The starting design was an antibody Fv directed against a DUF4325 domain-containing protein from Actinomycetes. All structures and changes in binding were predicted by computation, and none was measured experimentally.

Target sequence: MTKVKRYAGSFAGDKDAAATLREEVLKPGLAKHRVVLLDFDGVELATQSFMHALLAQAVREDPASLEHIEFKNCNDDIQALIEIVVDYAQEDFAVEED

Starting design: VH: QVQLVQSGAEVKKPGASVKVSCKAFGYFLRFMYIHWVRQAPGQGLEWVGWISLDDGETNYAQKFQGRVTMTRDTSISTAYMELSRLRSDDTAVYYCARKFKLLREIRIWGQGTMVTVSS VL: DIQMTQSPSSVSASVGDRVTIACRASESIYDDLNWYQQRPGKAPQLLIYAANKLRSGVPSRFSGSGSGTDFTLTINSLQPEDFATYYCQQNYSYPYTFGGGTKLEIK

Folding the sequences together gives this model.
Amino acid sequence: MTKVKRYAGSFAGDKDAAATLREEVLKPGLAKHRVVLLDFDGVELATQSFMHALLAQAVREDPASLEHIEFKNCNDDIQALIEIVVDYAQEDFAVEED
Amino acid sequence: QVQLVQSGAEVKKPGASVKVSCKAFGYFLRFMYIHWVRQAPGQGLEWVGWISLDDGETNYAQKFQGRVTMTRDTSISTAYMELSRLRSDDTAVYYCARKFKLLREIRIWGQGTMVTVSS
Amino acid sequence: DIQMTQSPSSVSASVGDRVTIACRASESIYDDLNWYQQRPGKAPQLLIYAANKLRSGVPSRFSGSGSGTDFTLTINSLQPEDFATYYCQQNYSYPYTFGGGTKLEIK
């Protein structure tokens, strides 16, 4: 279980923080065929660009990787944002650059 | 702002079947479970089961195994629950509810469908 | 299956009172416990998730506590709109199971 707040703070908007989390935690965990648990406790807000930078590449490379990612302690706004980013990545519905 | 809109109330005789629909509006994601929960008049909530929208897998509570069938049609963003061999104690409001596969909480519920089973 | 035992089954209280509702799981569910509010004729609505986290838009007079097997929902300074039935629900494992409900009536 990885605490997202340690990478991104309470307001997750930094694309570089998202990329670090992706490359240090998400992608290594997926490469090991393990469930990666991302804990959003203490994260009050995130941007679409943060979430896209975190998730979109992994989903596009292998949509089955979603079966190995779990999110915990997300508020409604964070959950809605994850849903939108995952939908865009799966439906070939590109998220345009902010 | 996803909404779940269910089909209208049904009155059925014992031994019949009922099929309730649950249509999603807003952003529709295939990576969801649609859960079904029922509530008999004046009673508590009882989990019926779920269907996975992306692959059609189902998980039914043992009480309903053999009588319930859950299906979905992703082209129209709709899930269905069919209950057969109805009895008077199947009289209840049937709710659909949406759970994102990657999170544990159910946060979005349909308005409910009253199913009345009487002679 | 994990049984959820909720008490009391009903409570009658006045505006401004503090109300406490208990929920017990038959085995450890860690913090995988939700609280729902259901007003008459309406679908349940999530109030609290992960035992103690308030859903966005839920008034701060609601609080949840507990872990493992014993959980509590507390309403401080009861308001007229809090008149409803409250359910606990575990989401640790399938089948998801609900407590029997607590009907809160305003005197």
């Amino acid at each position: 279980m990885t605490k997202v707040k340690r990478y991104a703070g309470s307001f997750a908007g930094d694309k570089d923080a998202a990329a670090t989390l992706r490359e240090e935690v998400l992608k290594p965990g997926l490469a090991k065929h393990r469930v990666v648990l991302l804990d959003f406790d203490g994260v009050e807000l995130a941007t679409q660009s943060f979430m896209h930078a975190l998730l979109a590449q992994a989903v596009r490379e292998d949509p089955a990787s979603l079966e190995h990612i779990e999110f915990k302690n997300c508020n409604d706004d964070i959950q809605a944002l994850i849903e939108i980013v995952v939908d865009y990545a799966q439906e070939d519905f590109a998220v345009e650059e902010d | 702002q996803v909404q779940l809109v269910q089909s209208g109330a049904e009155v059925k005789k014992p031994g019949a079947s009922v099929k309730v629909s649950c249509k999603a509006f807003g952003y529709f994601l295939r990576f969801m479970y649609i859960h079904w929960v029922r509530q008999a008049p004046g009673q508590g909530l009882e989990w019926v089961g779920w269907i996975s929208l992306d692959d059609g897998e189902t998980n039914y509570a043992q009480k309903f195994q053999g009588r319930v069938t859950m299906t979905r049609d992703t082209s129209i963003s709709t899930a269905y629950m069919e209950l057969s061999r109805l009895r008077s104690d199947d009289t209840a409001v049937y709710y659909c509810a949406r759970k994102f596969k990657l999170l544990r909480e159910i946060r979005i519920w349909g308005q409910g469908t009253m199913v009345t089973v009487s002679s | 299956d994990i049984q959820m035992t909720q008490s009391p089954s009903s409570v009658s209280a006045s505006v401004g009172d503090r109300v406490t509702i208990a929920c017990r799981a038959s085995e450890s569910i860690y913090d995988d416990l939700n609280w729902y509010q259901q007003r008459p004729g309406k679908a349940p609505q999530l109030l609290i998730y992960a035992a103690n986290k308030l859903r966005s838009g839920v008034p701060s007079r609601f609080s949840g506590s507990g872990s493992g097997t014993d959980f509590t929902l507390t309403i401080n300074s009861l308001q007229p709109e809090d008149f409803a039935t409250y359910y606990c629900q575990q989401n640790y494992s399938y089948p998801y199971t609900f407590g029997g409900g607590t009907k809160l009536e305003i005197k």

Residues were numbered sequentially along each chain, not by an antibody convention. CDR-H3 lay across a target strand and helix, with heavy-chain Leu102 pairing its backbone with target Phe71 and heavy-chain Arg98 forming a salt bridge to target Glu83. CDR-H1 sat alongside, while the light chain met target Asp41 and the stretch from Lys72 to Asp76. This design was the initial template, and each variant was compared with the template of the time, which was replaced only by a better design.

The first variant combined heavy-chain Tyr27→Asn and Arg107→His and was predicted to impair binding severely. Tyr27 had rested against target Ile84, while Arg107 had formed a salt bridge with target Asp76 and hydrogen bonds to Gln79 and the backbone of Cys74 and Asn75. No reliable pose emerged. The shorter, mostly neutral histidine probably could not sustain that network, although the swaps were not separated here.

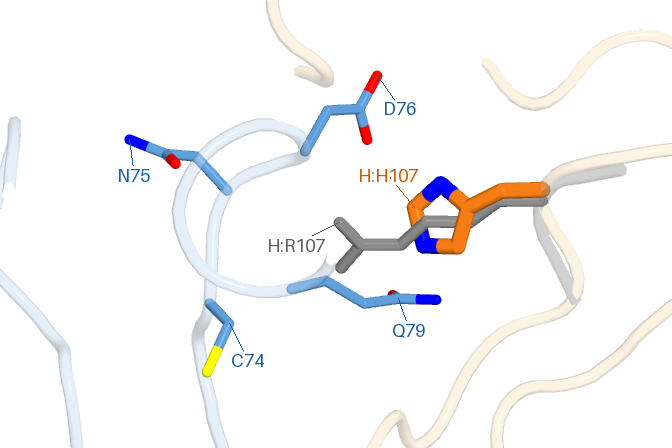
Heavy-chain Arg107→His is overlaid on the template's pose, with the old side chain gray, the new one orange and target Cys74, Asn75, Asp76 and Gln79 blue. The close-ups each come from a single predicted structure, whose polar contacts are dashed; the description keeps to bonds found in a majority of the models.

Heavy-chain Tyr27→Glu with Leu29→Lys left predicted binding essentially unchanged. These CDR-H1 positions gave up their packing on target Ile84 and on Glu83 and Asp87, respectively. Their neighbors may have compensated, as heavy-chain Phe28 now met Ile84 and heavy-chain Arg30 formed a salt bridge with Asp87.

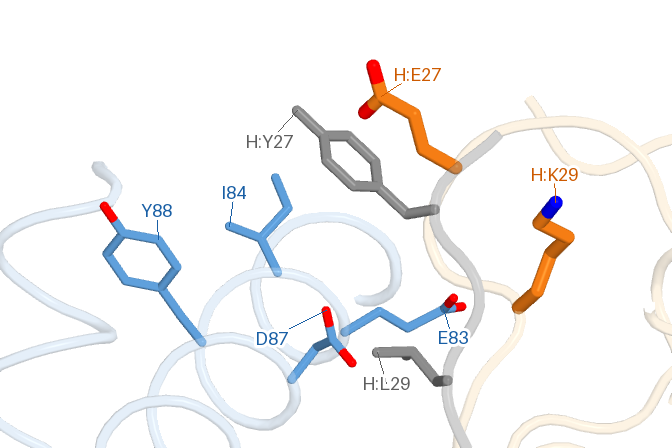
Heavy-chain Tyr27→Glu and Leu29→Lys are shown with target Glu83, Ile84, Asp87 and Tyr88.

Light-chain Arg55→Glu, in CDR-L2, was strongly disfavored by the calculation. The arginine had lain against target Asp76 in a salt bridge, and the variant could not be placed with confidence. Reversing the charge presumably turned attraction into repulsion.

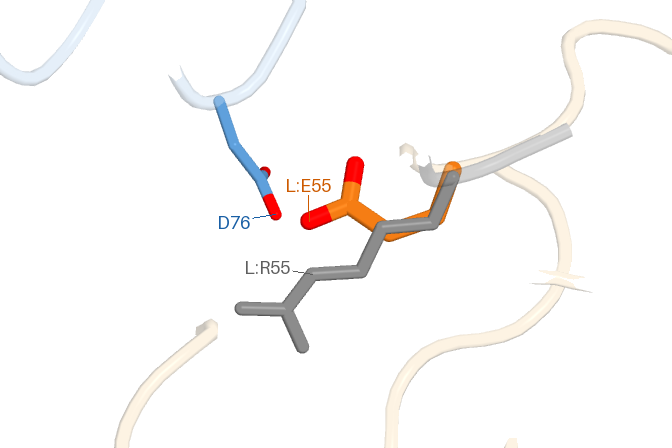
Light-chain Arg55→Glu is overlaid on the template's pose beside target Asp76.

Pairing heavy-chain Arg107→Tyr with light-chain Arg55→Lys was predicted to destabilize the complex greatly. Both arginines had bridged to target Asp76, and without them the pose was uncertain. Lysine retained a positive charge, but that did not suffice in this combination.

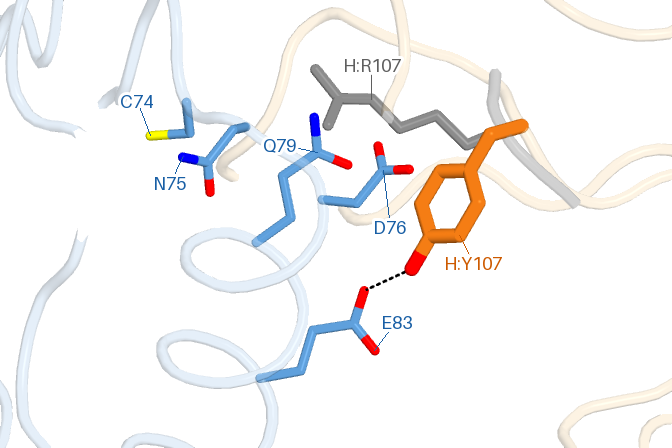
Heavy-chain Arg107→Tyr is shown with target Cys74, Asn75, Asp76, Gln79 and Glu83.

Heavy-chain Leu103→Ile, in CDR-H3, was predicted to improve binding substantially. Isoleucine touched the same target residues as leucine: Phe71, Cys74 and Gln79. Elsewhere, heavy-chain Arg104 gained packing on target Glu70, and light-chain Asp32 gained a salt bridge to target Lys72. Isoleucine branches closer to the backbone and may have settled the loop into a better fit. This variant became the template.

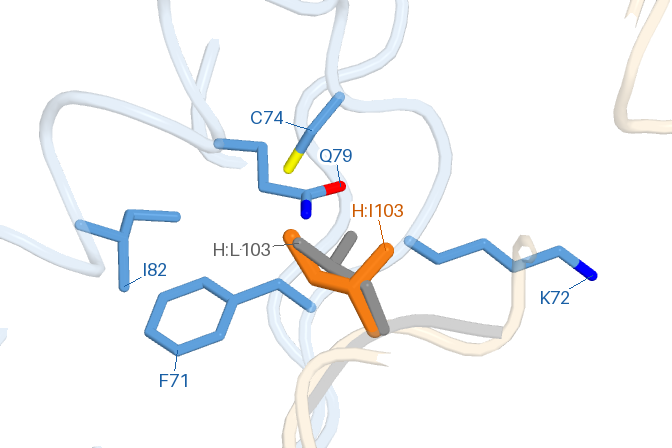
Heavy-chain Leu103→Ile is shown with target Phe71, Lys72, Cys74, Gln79 and Ile82.

Heavy-chain Phe100→Gln with light-chain Tyr49→Thr was heavily disfavored by the calculation. Phe100 had covered target Gln79, Ile82 and Glu83, while the framework Tyr49 had lain over target Asn73 and Cys74, hydrogen bonding to the latter's backbone. No dependable pose remained, plausibly because two broad aromatic surfaces were removed.

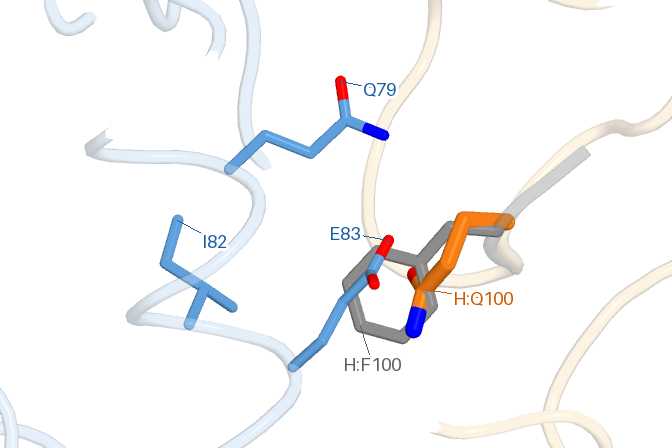
Heavy-chain Phe100→Gln is shown with target Gln79, Ile82 and Glu83.

For heavy-chain Phe100→Met with Ile103→Tyr, the prediction was a greatly destabilized complex. The original side chains had occupied adjoining patches around target Gln79, and their replacements could not be positioned reliably. Methionine may have filled the ring's place poorly, or tyrosine may have been too bulky beside target Phe71.

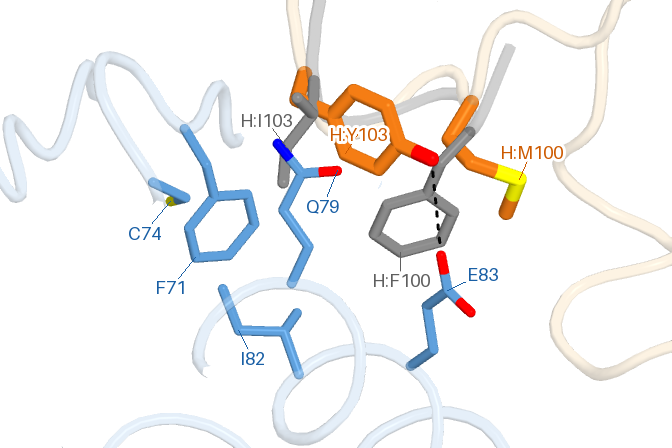
Heavy-chain Ile103→Tyr and Phe100→Met are shown with target Phe71, Cys74, Gln79, Ile82 and Glu83.

Heavy-chain Phe28→Pro with light-chain Asn91→Asp was predicted to stabilize the complex. Proline only grazed target Asp87, where phenylalanine had packed, and position 91 in CDR-L3 had no persistent target contact in either form. Heavy-chain Lys101 gained a salt bridge to target Glu67, while heavy-chain Arg107 lost its hydrogen bond to the backbone of target Asn75. These contacts did not clearly explain the gain, though proline may have stiffened CDR-H1. Both swaps entered the template.

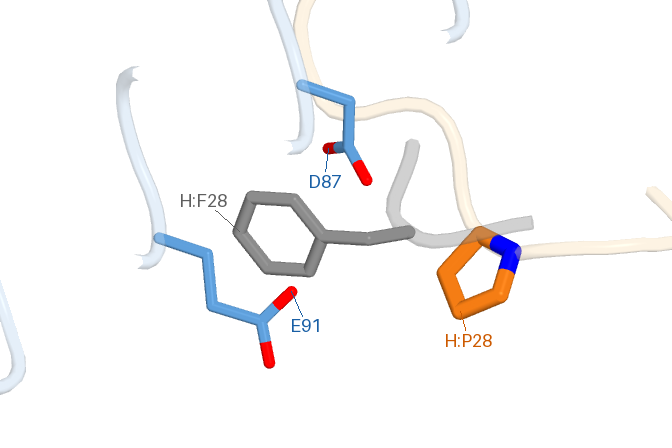
Heavy-chain Phe28→Pro is shown with target Asp87 and Glu91.

Heavy-chain Lys101→Thr was predicted to impair binding sharply. Threonine could not reproduce the salt bridge to target Glu67, and the modelled arrangement became unreliable. The cause could have been the lost charge or an altered CDR-H3 shape.

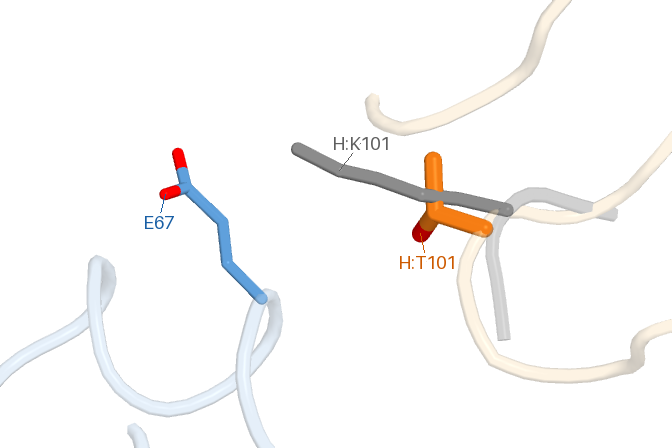
Heavy-chain Lys101→Thr is shown with target Glu67.

Combining heavy-chain Ile103→Glu with light-chain Tyr49→Leu was strongly disfavored by the calculation, which found no convincing pose. Glutamate brought a charge to a position that had packed against target Phe71 and Cys74, and leucine lacked the tyrosine hydroxyl for bonding to the Cys74 backbone. Either could have been responsible.

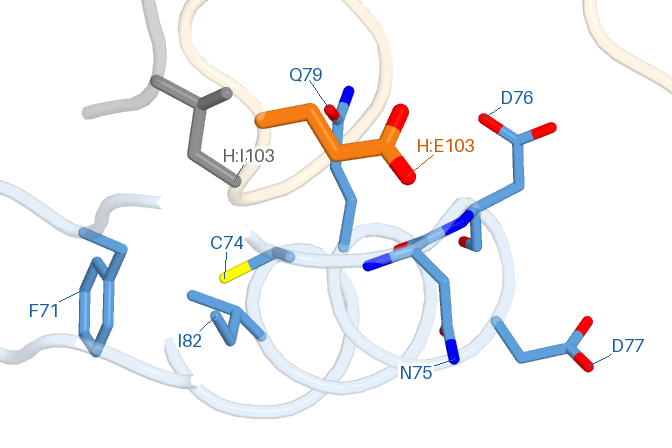
Heavy-chain Ile103→Glu is overlaid on the template's pose near target Phe71, Cys74, Asp76, Gln79 and Ile82.

Heavy-chain Phe100→Tyr with light-chain Asp32→Gln was predicted to destabilize the complex markedly. Phenylalanine had contacted target Gln79, Ile82, Glu83 and Val86, whereas tyrosine kept only Glu83, suggesting that its hydroxyl fitted this partly nonpolar patch badly. In CDR-L1, the salt bridge to target Lys72 also disappeared, so neither swap could be singled out. Heavy-chain Pro28 gained packing on target Asp87, and heavy-chain Arg104 lost its packing on target Glu70.

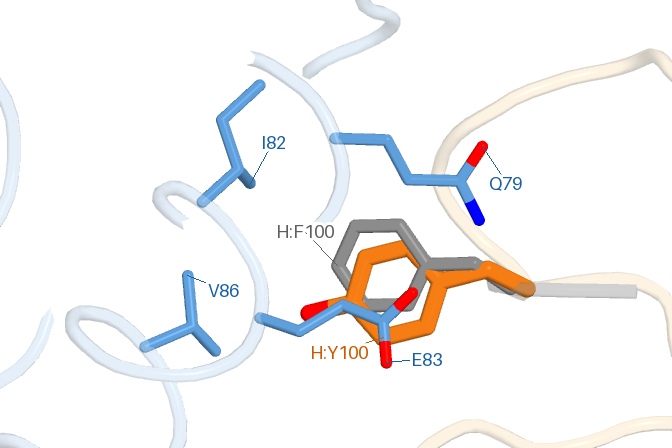
Heavy-chain Phe100→Tyr is shown with target Gln79, Ile82, Glu83 and Val86.

With heavy-chain Arg107→Ser, binding was predicted to be severely impaired. Arginine had linked target Cys74, Asp76 and Gln79, and the variant had no well-defined placement. Serine probably lacked both the reach and the charge for this site.

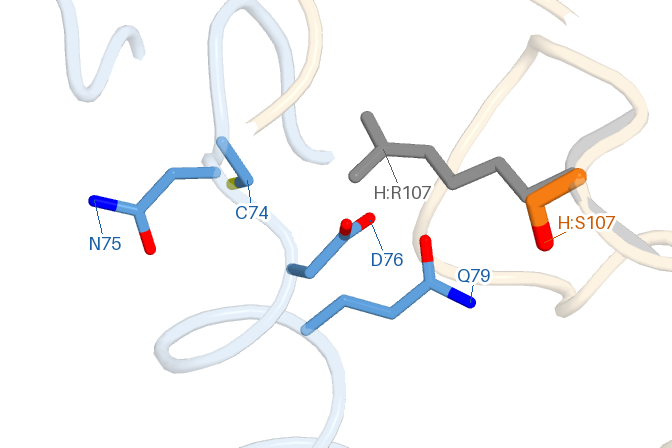
Heavy-chain Arg107→Ser is overlaid on the template's pose beside target Cys74, Asn75, Asp76 and Gln79.

Heavy-chain Arg107→His, now on its own, was also strongly disfavored by the calculation and gave no trustworthy pose. Histidine can form hydrogen bonds, but the site around target Asp76 appeared to need arginine's long, charged side chain with its several donors.

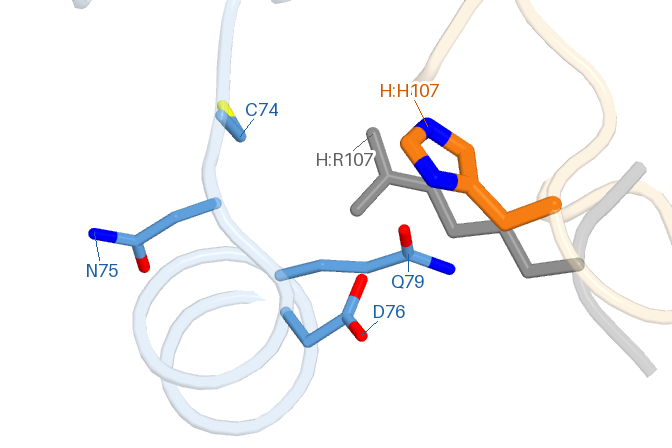
Heavy-chain Arg107→His is shown with target Cys74, Asn75, Asp76 and Gln79.

Heavy-chain Phe100→Leu was predicted to destabilize the complex greatly. The ring had spanned the target helix from Gln79 to Val86, and with leucine the pose was unresolved. Hydrophobicity alone seemed insufficient without phenylalanine's size and flat shape.

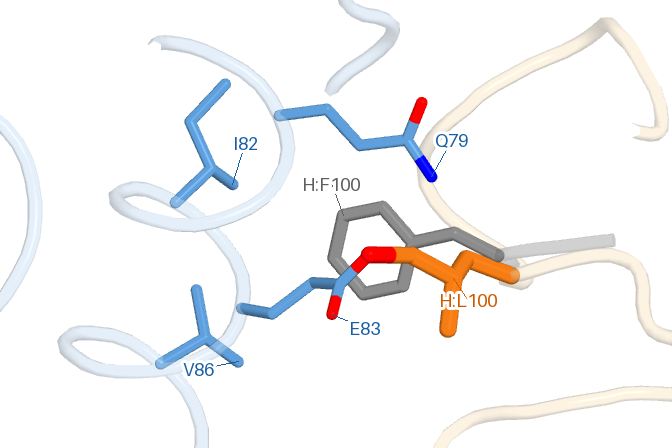
Heavy-chain Phe100→Leu is shown with target Gln79, Ile82, Glu83 and Val86.

Heavy-chain Arg30→Lys with Phe31→Tyr was neither favored nor disfavored by the calculation. Lysine lost arginine's salt bridge and backbone hydrogen bond to target Asp87, only brushing Asp87 and Gln90. Tyrosine kept the packing on target Leu66, Val86 and Gln90 and added a hydrogen bond to Gln90, while heavy-chain Arg104 stopped packing on target Glu70. Gains and losses may have cancelled, and the template was retained.

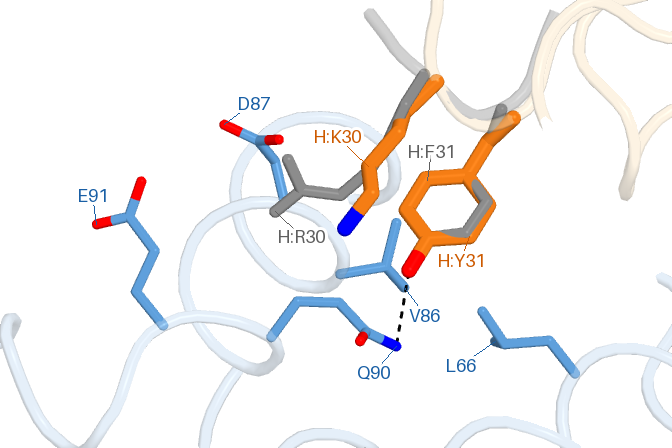
Heavy-chain Phe31→Tyr and Arg30→Lys are shown with target Leu66, Val86, Asp87, Gln90 and Glu91.

Heavy-chain Phe31→Asn was predicted to improve binding. Asparagine exchanged the ring's packing on target Leu66, Val86 and Gln90 for a hydrogen bond to Gln90. Heavy-chain Pro28 and Arg30 now pressed against target Asp87, and heavy-chain Met32 against target Glu83, suggesting that the smaller residue let CDR-H1 sit closer. Heavy-chain Lys101 lost its salt bridge to target Glu67, so that bridge itself appeared dispensable. The swap was carried into the template.

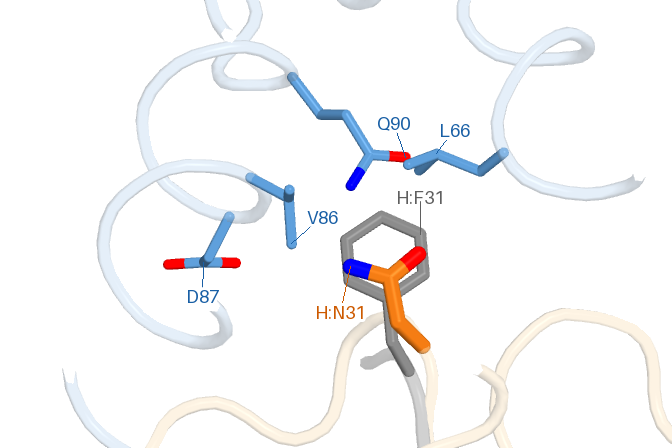
Heavy-chain Phe31→Asn is shown with target Leu66, Val86, Asp87 and Gln90.

Heavy-chain Arg30→Tyr was disfavored by the calculation. Tyrosine still lay against target Asp87 but lost the salt bridge and the contact with Gln90, and heavy-chain Met32 no longer packed on target Glu83. A neutral ring apparently suited this acidic helix less well than arginine.

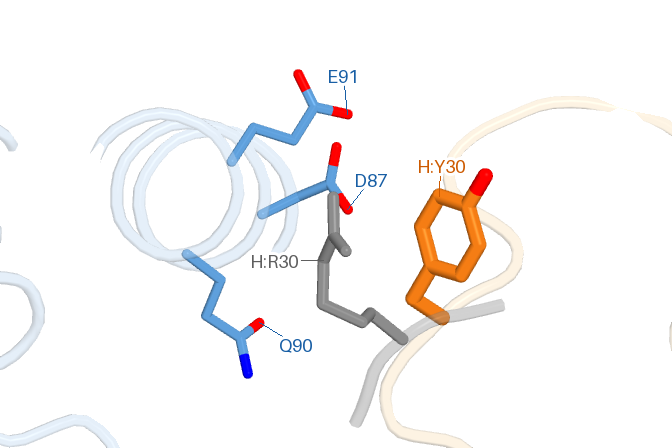
Heavy-chain Arg30→Tyr is shown with target Asp87, Gln90 and Glu91.

Heavy-chain Arg104→Phe was predicted to impair binding severely. Phenylalanine packed against target Glu70 and Lys72 but could not keep arginine's salt bridge to Glu70, and light-chain Tyr49 lost a hydrogen bond to the backbone of target Asn75. Charge pairing seemed to matter more than added packing on this strand.

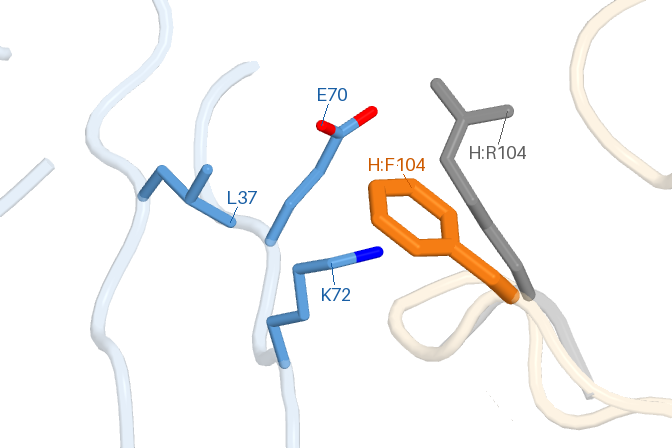
Heavy-chain Arg104→Phe is shown with target Leu37, Glu70 and Lys72.

The best design carried heavy-chain Phe28→Pro, Phe31→Asn and Leu103→Ile together with light-chain Asn91→Asp. It was predicted to bind far better than the starting design, with a confidently modelled interface.

Final design: VH: QVQLVQSGAEVKKPGASVKVSCKAFGYPLRNMYIHWVRQAPGQGLEWVGWISLDDGETNYAQKFQGRVTMTRDTSISTAYMELSRLRSDDTAVYYCARKFKLIREIRIWGQGTMVTVSS VL: DIQMTQSPSSVSASVGDRVTIACRASESIYDDLNWYQQRPGKAPQLLIYAANKLRSGVPSRFSGSGSGTDFTLTINSLQPEDFATYYCQQDYSYPYTFGGGTKLEIK

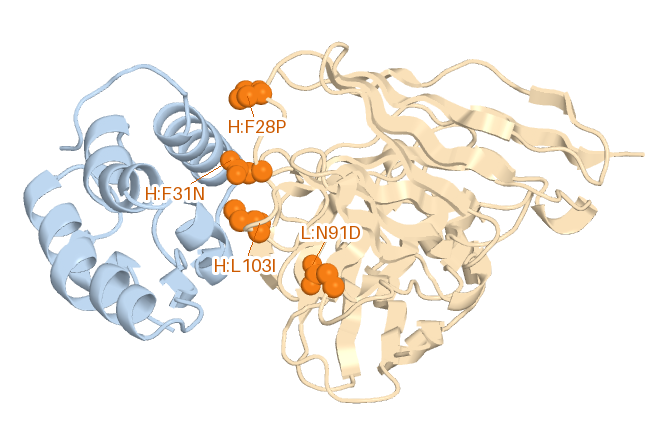
The whole final complex is shown with the target pale blue, the binder pale orange and side chains that differ from the start as orange spheres.

Overall, the predictions favored a closely fitted hydrophobic center in CDR-H3: heavy-chain Phe100 on the target helix and heavy-chain Ile103 against target Phe71 and Cys74, beside the backbone pairing of heavy-chain Leu102. Around it they favored arginines facing the target's acids, with heavy-chain Arg107 and light-chain Arg55 at Asp76, heavy-chain Arg104 at Glu70 and heavy-chain Arg30 at Asp87. A small polar residue at heavy-chain position 31 suited target Gln90, and lysine was preferred to threonine at heavy-chain position 101. Light-chain Tyr49 and Asp32 appeared worth keeping, although they were changed only in paired swaps. The changes to avoid, by these predictions, were removing or reversing those positive charges, replacing the Phe100 ring even conservatively and, less certainly, placing a bulky or charged residue at heavy-chain position 103.